# Designing an antibody Fv against a HicA family toxin

The target was a HicA family toxin from a type II toxin-antitoxin system.

Target sequence: MKPPLLSGNEIIHAFLRAGYIKVGQRGSHVKLFLPAEQITLVVPNHREVDRWTLKGILKDAGIPVEKFIQLLK

Starting Fv, numbered sequentially along each chain: VH: QVQLVQSGAEVKKPGASVKVSCKASGYNRKGNIIHWVRQAPGQGLEWIGKIMTFFEYAHFNQKFEDRATLTVDRSTSTVYMELSSLRSEDTAVYYCAKSENLNLDYWGQGTTVTVSS VL: DIQMTQSPSSLSASVGDRVTITCRTSGNVKKGFAWYQQKPGKAPKLLIYNANKLADAVPSRFSGSGSGTDYTLTISSLQPEDFATYYCQHSTPYRSTFGGGTKVEIK

In silico complex, binder last:
Amino acid sequence: MKPPLLSGNEIIHAFLRAGYIKVGQRGSHVKLFLPAEQITLVVPNHREVDRWTLKGILKDAGIPVEKFIQLLK
Amino acid sequence: QVQLVQSGAEVKKPGASVKVSCKASGYNRKGNIIHWVRQAPGQGLEWIGKIMTFFEYAHFNQKFEDRATLTVDRSTSTVYMELSSLRSEDTAVYYCAKSENLNLDYWGQGTTVTVSS
Amino acid sequence: DIQMTQSPSSLSASVGDRVTITCRTSGNVKKGFAWYQQKPGKAPKLLIYNANKLADAVPSRFSGSGSGTDYTLTISSLQPEDFATYYCQHSTPYRSTFGGGTKVEIK
């Protein structure tokens, strides 16, 4: 599955809606945490996030690209 | 404060399907993870699967992947577990549980499903 | 899938005894190890999470230890209310597995 090109802000906002909380940031890299599953994600807050990077983030979150895209507006 | 309230007992014939509900109440944050666990009479706990309610996406024990479906009604904070092609071996108490720290912190009261011919 | 071997399947003990229950995993377990207590007719109750941390309102006589493939639940001085069945659990973001259970009975 080919992930879309999204901004870091779009990715971060989607995970915040999903119940993640921001727990830190180093430079452009925002750290998100889901307490219920003890999942930590690191999202580069760039204007355009590499597709491979997004695929890796979604793998760590346990969510297929298709389900993630369905929740974007 | 979190409570999980399940639907009532079910009696089914082999080959039928059952759909058990689990309604969350209290302050729930977005991104709730609801698990389903069953326990046959005199047996141990068996994990069925879980649903990430925001994404409406589920992961299953391989044993159940072909017969189990998890869905959510976000407007009522209710999760549903449907198990099809029932057999007598599916007779069990079915629990829903909410994860807080990768662990099952809150449990529903259980729903007895009896499958008899 | 990770298999969980819990032992013993049952044990008899007296009030005041030290009780040890073990759980062994078939592979490297990186996240999510917990212990639960279940009394007849009731839903399970979380006792220990993250292998060694007490859940809220759990008495300090309960403790958990272990890493890698070997995990232990210890009750330092068994009380009458501790006669129950205990389950280990391993969880990942994708899957979860319970051990077979250990029934703790009065001697």

All the structures and binding changes here were computational predictions, not experimental observations.

## 1. Heavy 28 and 30, light 95

We began with heavy Asn28→Ser and Lys30→Arg in CDR-H1, and light Arg95→Ser in CDR-L3. Only heavy Lys30 had reached the target, brushing Arg17, Ala18 and Gly19.

Predicted binding was essentially unchanged, so we kept the starting design. The new arginine grazed target Arg17 and neither serine made steady contact, suggesting that these peripheral side chains contributed little.

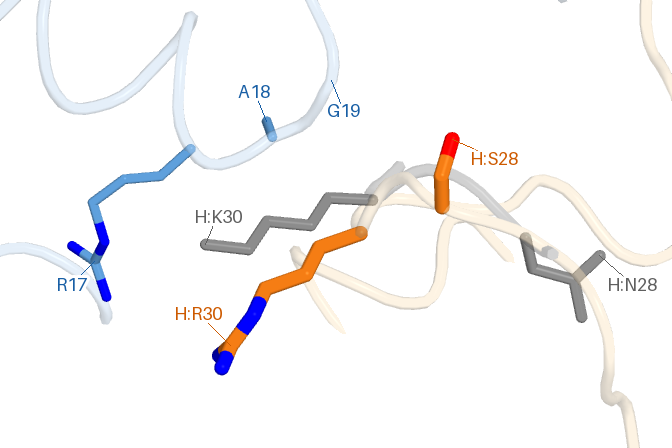
Heavy Lys30→Arg and Asn28→Ser near target Arg17, Ala18 and Gly19, with old side chains gray, new ones orange and target residues blue. Only one of the repeated predictions is pictured each time, with dashes for its possible hydrogen bonds; the text goes by what most predictions agree on, which may be fewer bonds.

## 2. Heavy 57

Next came heavy Tyr57→Trp in CDR-H2, where the tyrosine had rested against target Pro64 and Lys67.

The modelled interaction stayed about level. Tryptophan kept both contacts and added a hydrogen bond to the target's Gly62 backbone. Either ring could apparently cover this patch, and tyrosine stayed.

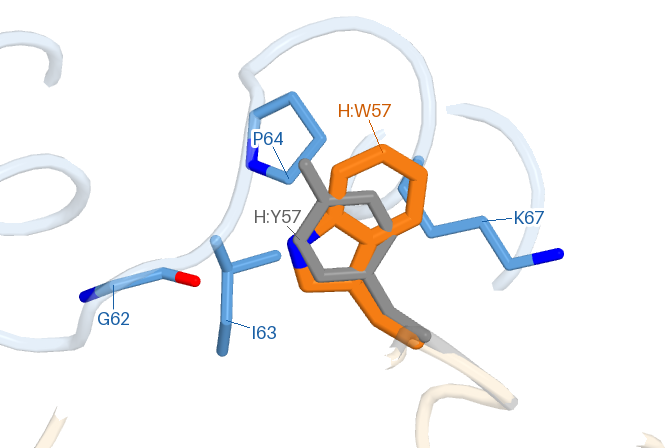
Heavy Tyr57→Trp beside target Gly62, Pro64 and Lys67.

## 3. Heavy 54 and 55

This candidate combined heavy Phe54→Leu and Phe55→Leu in CDR-H2. The first ring had lain against target Arg17, Ala18 and Leu71, the second against Phe15, Ala18, Ile63 and Leu71.

It was predicted to bind about as tightly as before and was set aside. Heavy Leu54 only skimmed the surface, while Leu55 met target Ile63, Lys67 and Leu71. This largely hydrophobic patch evidently did not require aromatic rings.

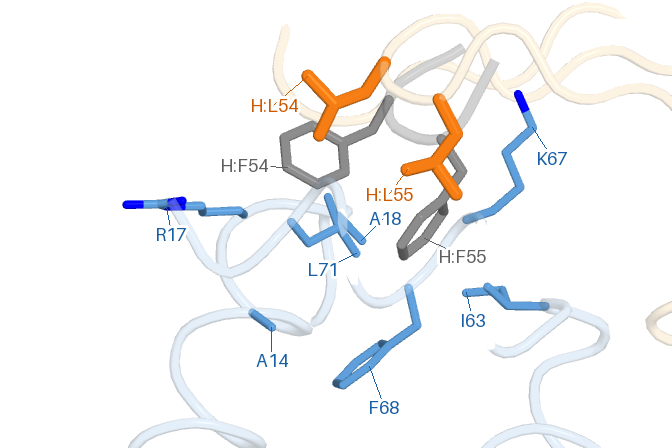
Heavy Phe54→Leu and Phe55→Leu near target Ala18, Ile63, Lys67 and Leu71.

## 4. Heavy 54 and 55

The same phenylalanines, facing the target around Ala18 and Leu71, now underwent heavy Phe54→Met and Phe55→Leu.

Again predicted binding hardly moved, and the starting design stood. Methionine touched target Ala18 and leucine found the same partners as before, reinforcing the impression of a tolerant patch.

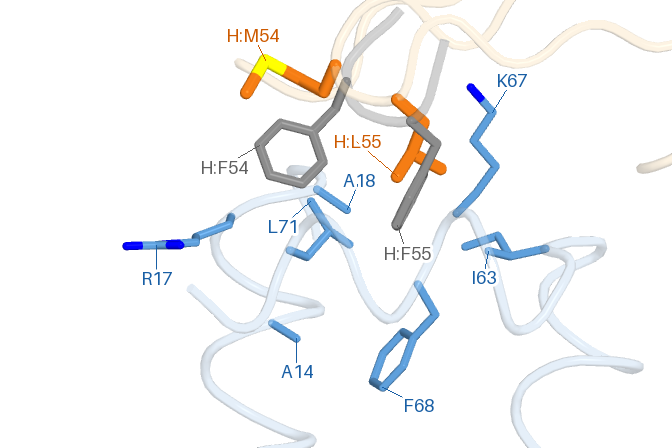
Heavy Phe54→Met and Phe55→Leu near target Ala18, Ile63 and Leu71.

## 5. Heavy 52 and 99, light 94

Here the substitutions were heavy Met52→Leu in CDR-H2, heavy Ser99→Asp in CDR-H3 and light Tyr94→Met in CDR-L3. Methionine had contacted target Ile63, serine had hydrogen-bonded to the target's Ala36 backbone, and tyrosine had bonded to its Lys59 backbone while covering Gly62.

The modelled interaction got weaker, and we dropped the candidate. It could not be placed reliably on the target, so contacts offered no explanation. An aspartate near target Glu37 might have been repelled, but that substitution was not isolated.

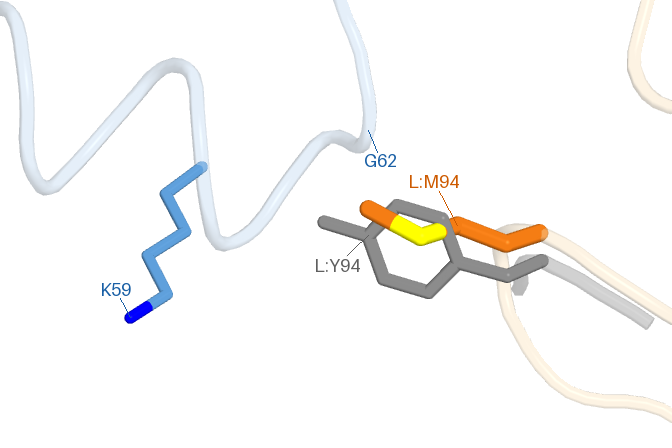
Light Tyr94→Met beside target Lys59 and Gly62.

## 6. Heavy 32 and 57, light 93

We then tried heavy Asn32→Leu in CDR-H1, heavy Tyr57→Lys and light Pro93→Val in CDR-L3. The asparagine had no regular partner, the tyrosine covered target Pro64 and Lys67, and the proline touched target Ile39.

Predicted binding was reduced, and none was kept. The binding geometry was again uncertain. Replacing a ring with a positive charge beside target Lys67 was one plausible cause.

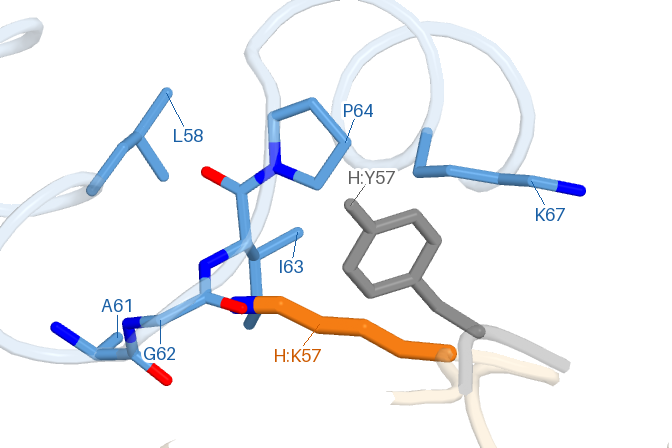
Heavy Tyr57→Lys, laid onto the earlier design's pose, near target Pro64 and Lys67.

## 7. Heavy 30 and 99, light 93

This candidate carried heavy Lys30→Ala, heavy Ser99→Pro and light Pro93→Lys. The old residues had respectively skimmed target Arg17 to Gly19, bonded to the target's Ala36 backbone and touched its Ile39.

The combination was predicted to improve binding and became the best design so far. Light Lys93 retained target Ile39 and hydrogen-bonded to the backbone of Asp60. Heavy Pro99 leaned on target Ala36, while heavy Ala30 stayed peripheral. Lysine's reach and charge may have suited that acidic neighborhood, outweighing hydrogen bonds lost elsewhere, though credit belonged to the whole set.

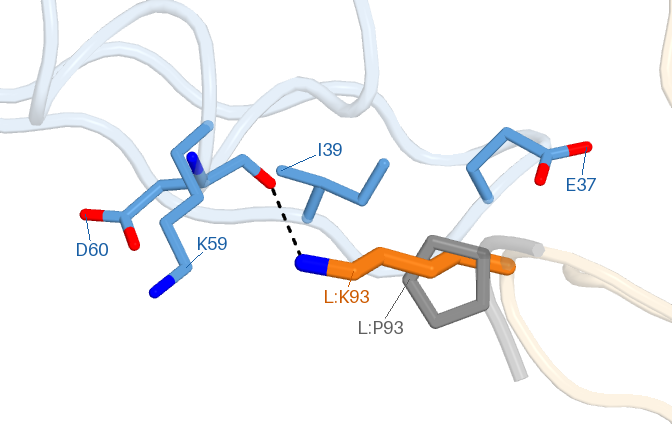
Light Pro93→Lys near target Glu37, Ile39, Lys59 and Asp60.

## 8. Heavy 99, 100 and 101

Now CDR-H3 received heavy Pro99→Ser, Glu100→Phe and Asn101→Met. Proline had rested on target Ala36. The other two had only grazed target Pro35 and Ala36, with asparagine also near Gln38.

This candidate was predicted to bind more tightly, and we carried it forward. Heavy Met101 lay against target Phe33, Pro35 and Gln38, while its backbone bonded to Pro35, Ala36 and Gln38. Heavy Ser99 bonded to target Ala36 and Glu37, and heavy Phe100 remained marginal. Light Lys31 and Asn50 also gained hydrogen bonds to target Gln38. Together, the substitutions probably seated the loop more snugly.

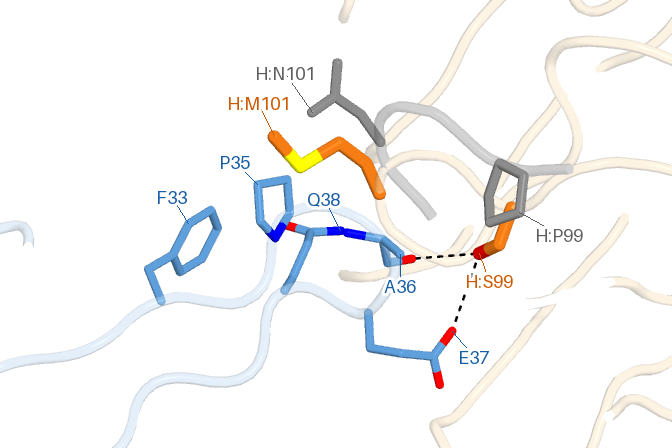
Heavy Asn101→Met and Pro99→Ser along target Phe33 and Pro35 to Gln38.

## 9. Heavy 54

Heavy Phe54→Tyr added a hydroxyl to the ring facing target Arg17, Ala18 and Leu71.

Predicted binding held steady, so phenylalanine remained. Tyrosine kept those contacts and hydrogen-bonded to target Arg17, but heavy Gly31 lost its backbone bond to target Ala18. The two effects may have cancelled.

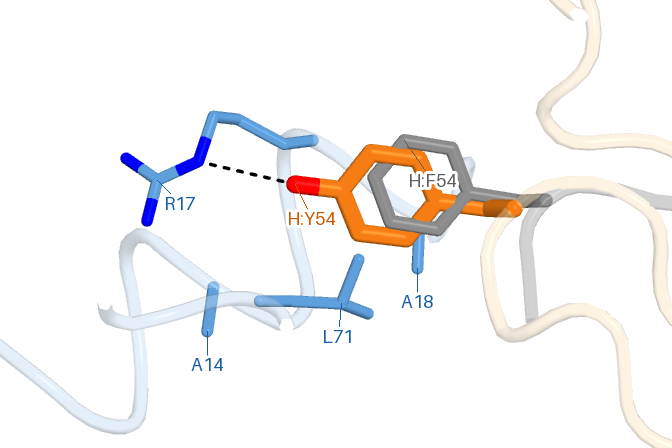
Heavy Phe54→Tyr beside target Arg17, Ala18 and Leu71.

## 10. Heavy 54 and 55

We next paired heavy Phe54→Ser with Phe55→Leu. Both rings had touched target Ala18 and Leu71, the first also reaching Arg17 and the second Ile63.

The modelled interaction got stronger, giving a new best design so far. Serine sat against target Ala18 and bonded to its backbone, leucine met target Ile63, Lys67 and Leu71, and heavy Met52 gained contact with target Ala18. Less bulk at heavy 54 may have let the loop settle, although the earlier leucine pairings had been tested with a different CDR-H3.

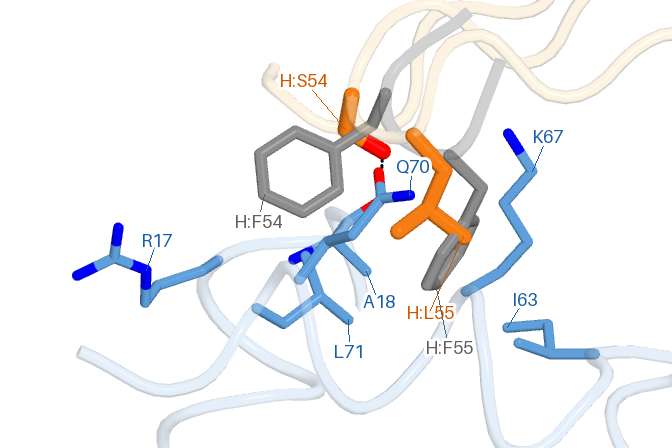
Heavy Phe54→Ser and Phe55→Leu near target Ala18, Ile63, Lys67 and Leu71.

## 11. Heavy 29

Heavy Arg29→Met changed a CDR-H1 residue with no lasting target contact.

There was no real shift in predicted binding, and arginine stayed. Methionine made no steady contact either, as expected for a position outside the interface.

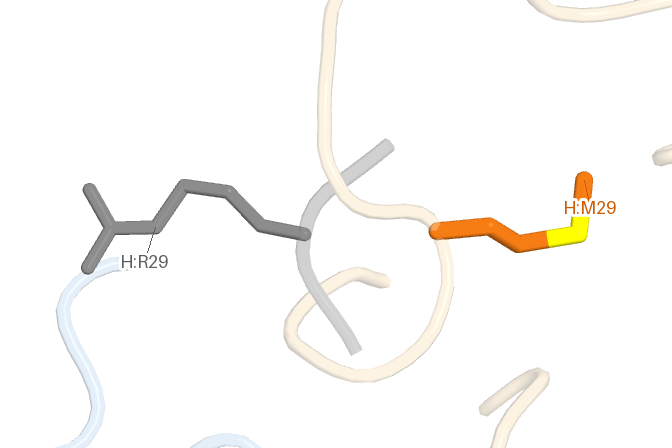
Heavy Arg29→Met, with the old binder laid onto the new pose and no target residue close enough to draw.

## 12. Heavy 30 and 101, light 93

Heavy Ala30→Lys, heavy Met101→Asn and light Lys93→Pro restored starting residues. Alanine had been peripheral, methionine had covered target Phe33, Pro35 and Gln38, and lysine had engaged target Ile39, Asp60 and Gly62.

Predicted binding was sharply reduced, and we discarded the candidate. Heavy Asn101 kept the backbone bonds to target Pro35 and Ala36 but lost Phe33, while light Pro93 retained only target Ile39. Hydrogen bonds gained elsewhere did not compensate, suggesting that one or both of the long side chains mattered.

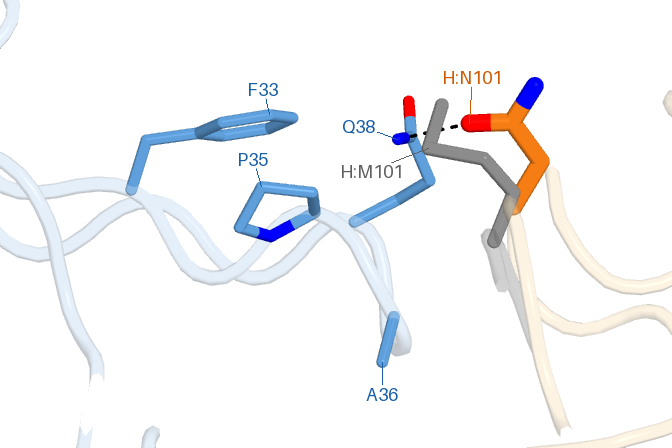
Heavy Met101→Asn beside target Phe33, Pro35, Ala36 and Gln38.

## 13. Heavy 33, 54 and 102

This candidate combined heavy Ile33→His in CDR-H1, Ser54→Ile and Leu102→Ile in CDR-H3. The original isoleucine and leucine had both engaged target Ala36 and Glu37, and serine had bonded to target Ala18.

The modelled interaction got much weaker, and all were rejected. No dependable complex emerged to show why. Altering the side chains on target Glu37 may have disrupted a close fit.

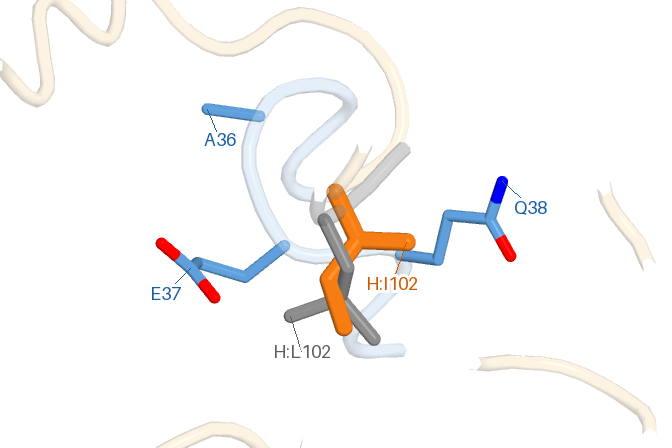
Heavy Leu102→Ile near target Ala36, Glu37 and Gln38.

## 14. Heavy 57, light 32

Heavy Tyr57→Phe came with light Gly32→Asn in CDR-L1. Tyrosine had covered target Pro64 and Lys67, and glycine had just reached target Gln38.

The pair was predicted to impair binding and was not retained. Both new residues kept the old contacts, but neighboring light Lys31 lost its bond to the target's Gln38 backbone. Replacing glycine may have disturbed that loop, though the missing tyrosine hydroxyl could also have mattered.

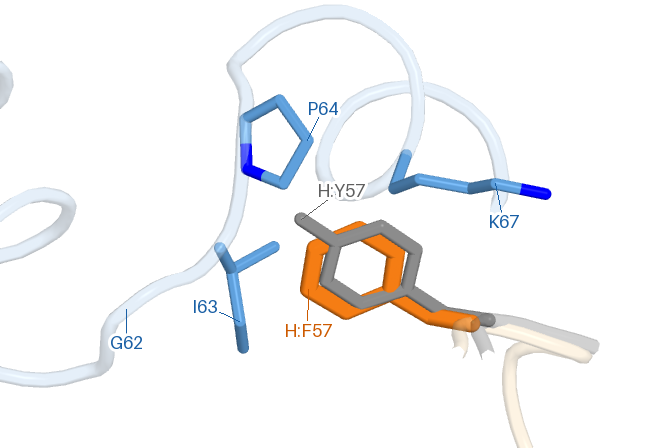
Heavy Tyr57→Phe beside target Pro64 and Lys67.

## 15. Heavy 54

Heavy Ser54→Ala removed the hydroxyl that had bonded to the target's Ala18 backbone.

Predicted binding was about the same, and we kept serine. Alanine still touched target Ala18, so the hydrogen bond appeared dispensable. Small size was the likelier virtue here.

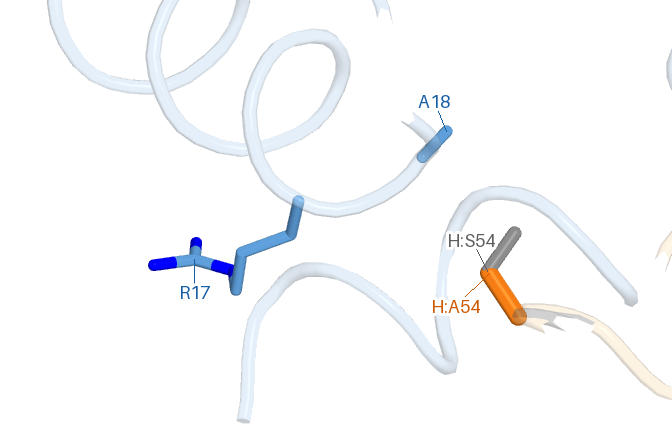
Heavy Ser54→Ala beside target Arg17 and Ala18.

## 16. Heavy 30 and 31, light 32

We then made heavy Ala30→Ser, heavy Gly31→Ala and light Gly32→Met. The heavy-chain pair had skimmed the target around Ala18 and Gly19, and the light-chain glycine had brushed target Gln38.

This candidate was predicted to bind far more weakly and was dropped. The new residues made only faint contact or none, and light Lys31 lost its hold on target Gln38. Either glycine may have provided room or backbone flexibility that a larger residue could not.

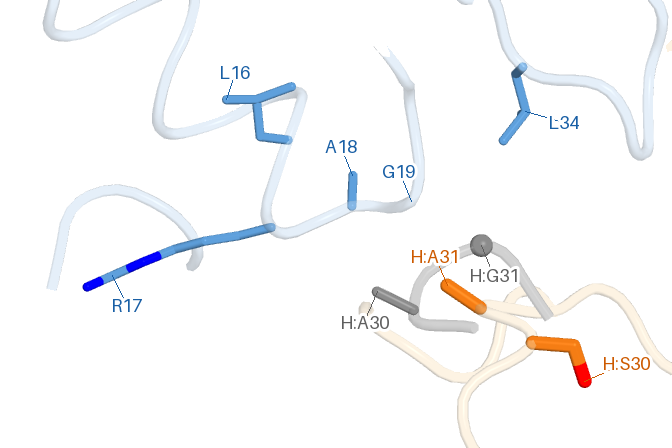
Heavy Gly31→Ala and Ala30→Ser near target Arg17, Ala18, Gly19 and Leu34.

## 17. Heavy 31 and 33

Heavy Gly31→Ser was paired with heavy Ile33→Thr. Glycine had lightly touched target Ala18, Gly19, Leu34 and Ala36, while isoleucine had pressed against target Ala36 and Glu37.

The modelled interaction weakened greatly, so neither was kept. Serine contacted target Gly19, and threonine bonded to target Glu37 but lost Ala36. Heavy Met101 also lost target Phe33. The added polar contact probably could not repay a disturbed fit.

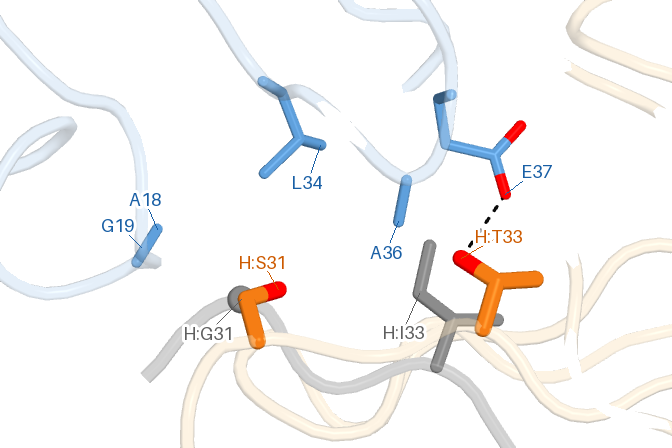
Heavy Gly31→Ser and Ile33→Thr near target Gly19, Ala36 and Glu37.

## 18. Heavy 32

Heavy Asn32→Leu now appeared alone, at a position with no regular target partner.

Predicted binding was improved, and we kept it. Leucine made no steady target contact either, so contacts did not explain the gain. It may have stabilized CDR-H1. Its showing here suggested that its companions had caused the predicted loss in candidate 6, although the background differed.

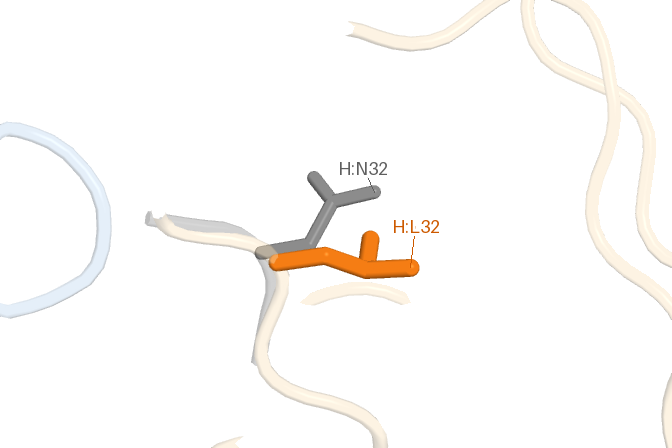
Heavy Asn32→Leu, with no target residue close enough to draw.

## What the predictions favored

Candidate 18 was the best overall, with a confidently modelled interface and predicted binding far stronger than at the start. It carried heavy Lys30→Ala, Asn32→Leu, Phe54→Ser, Phe55→Leu, Glu100→Phe and Asn101→Met, plus light Pro93→Lys.

Final design: VH: QVQLVQSGAEVKKPGASVKVSCKASGYNRAGLIIHWVRQAPGQGLEWIGKIMTSLEYAHFNQKFEDRATLTVDRSTSTVYMELSSLRSEDTAVYYCAKSFMLNLDYWGQGTTVTVSS VL: DIQMTQSPSSLSASVGDRVTITCRTSGNVKKGFAWYQQKPGKAPKLLIYNANKLADAVPSRFSGSGSGTDYTLTISSLQPEDFATYYCQHSTKYRSTFGGGTKVEIK

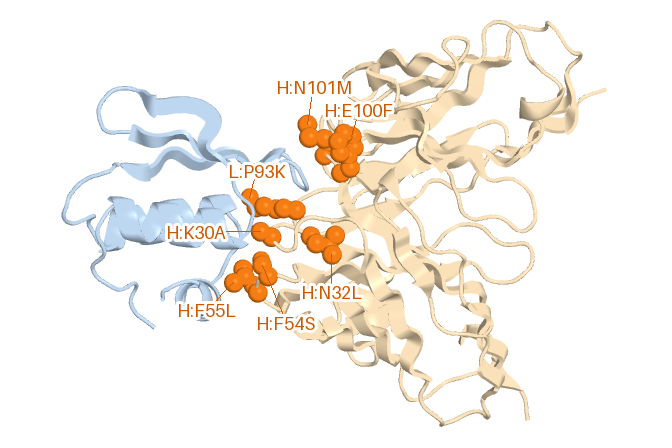
The final complex, with the target pale blue, the binder pale orange and side chains that differ from the start as orange spheres.

The predictions favored a close grip on target Pro35 to Gln38. Heavy Met101 and Leu102 supplied backbone hydrogen bonds and nonpolar cover, with methionine reaching target Phe33. Heavy Ile33 and Ser99 held target Ala36, heavy Lys50 formed a salt bridge with target Glu37, and light Lys31 and Asn50 bonded to target Gln38.

Around target Ile63, Pro64, Lys67 and Leu71, they favored hydrophobic heavy Leu55 and a ring at heavy 57, alongside a small residue at heavy 54. Near target Ile39 and Asp60, they favored the long, positive light Lys93. Heavy 32 preferred leucine to asparagine, apparently indirectly.

The changes to avoid, although seen only in combinations, were replacing heavy Gly31 or light Gly32, making heavy 33 polar, putting charges at heavy 57 or 99, and shortening heavy Met101 and light Lys93. An extra hydrogen bond alone was no guarantee of tighter predicted binding.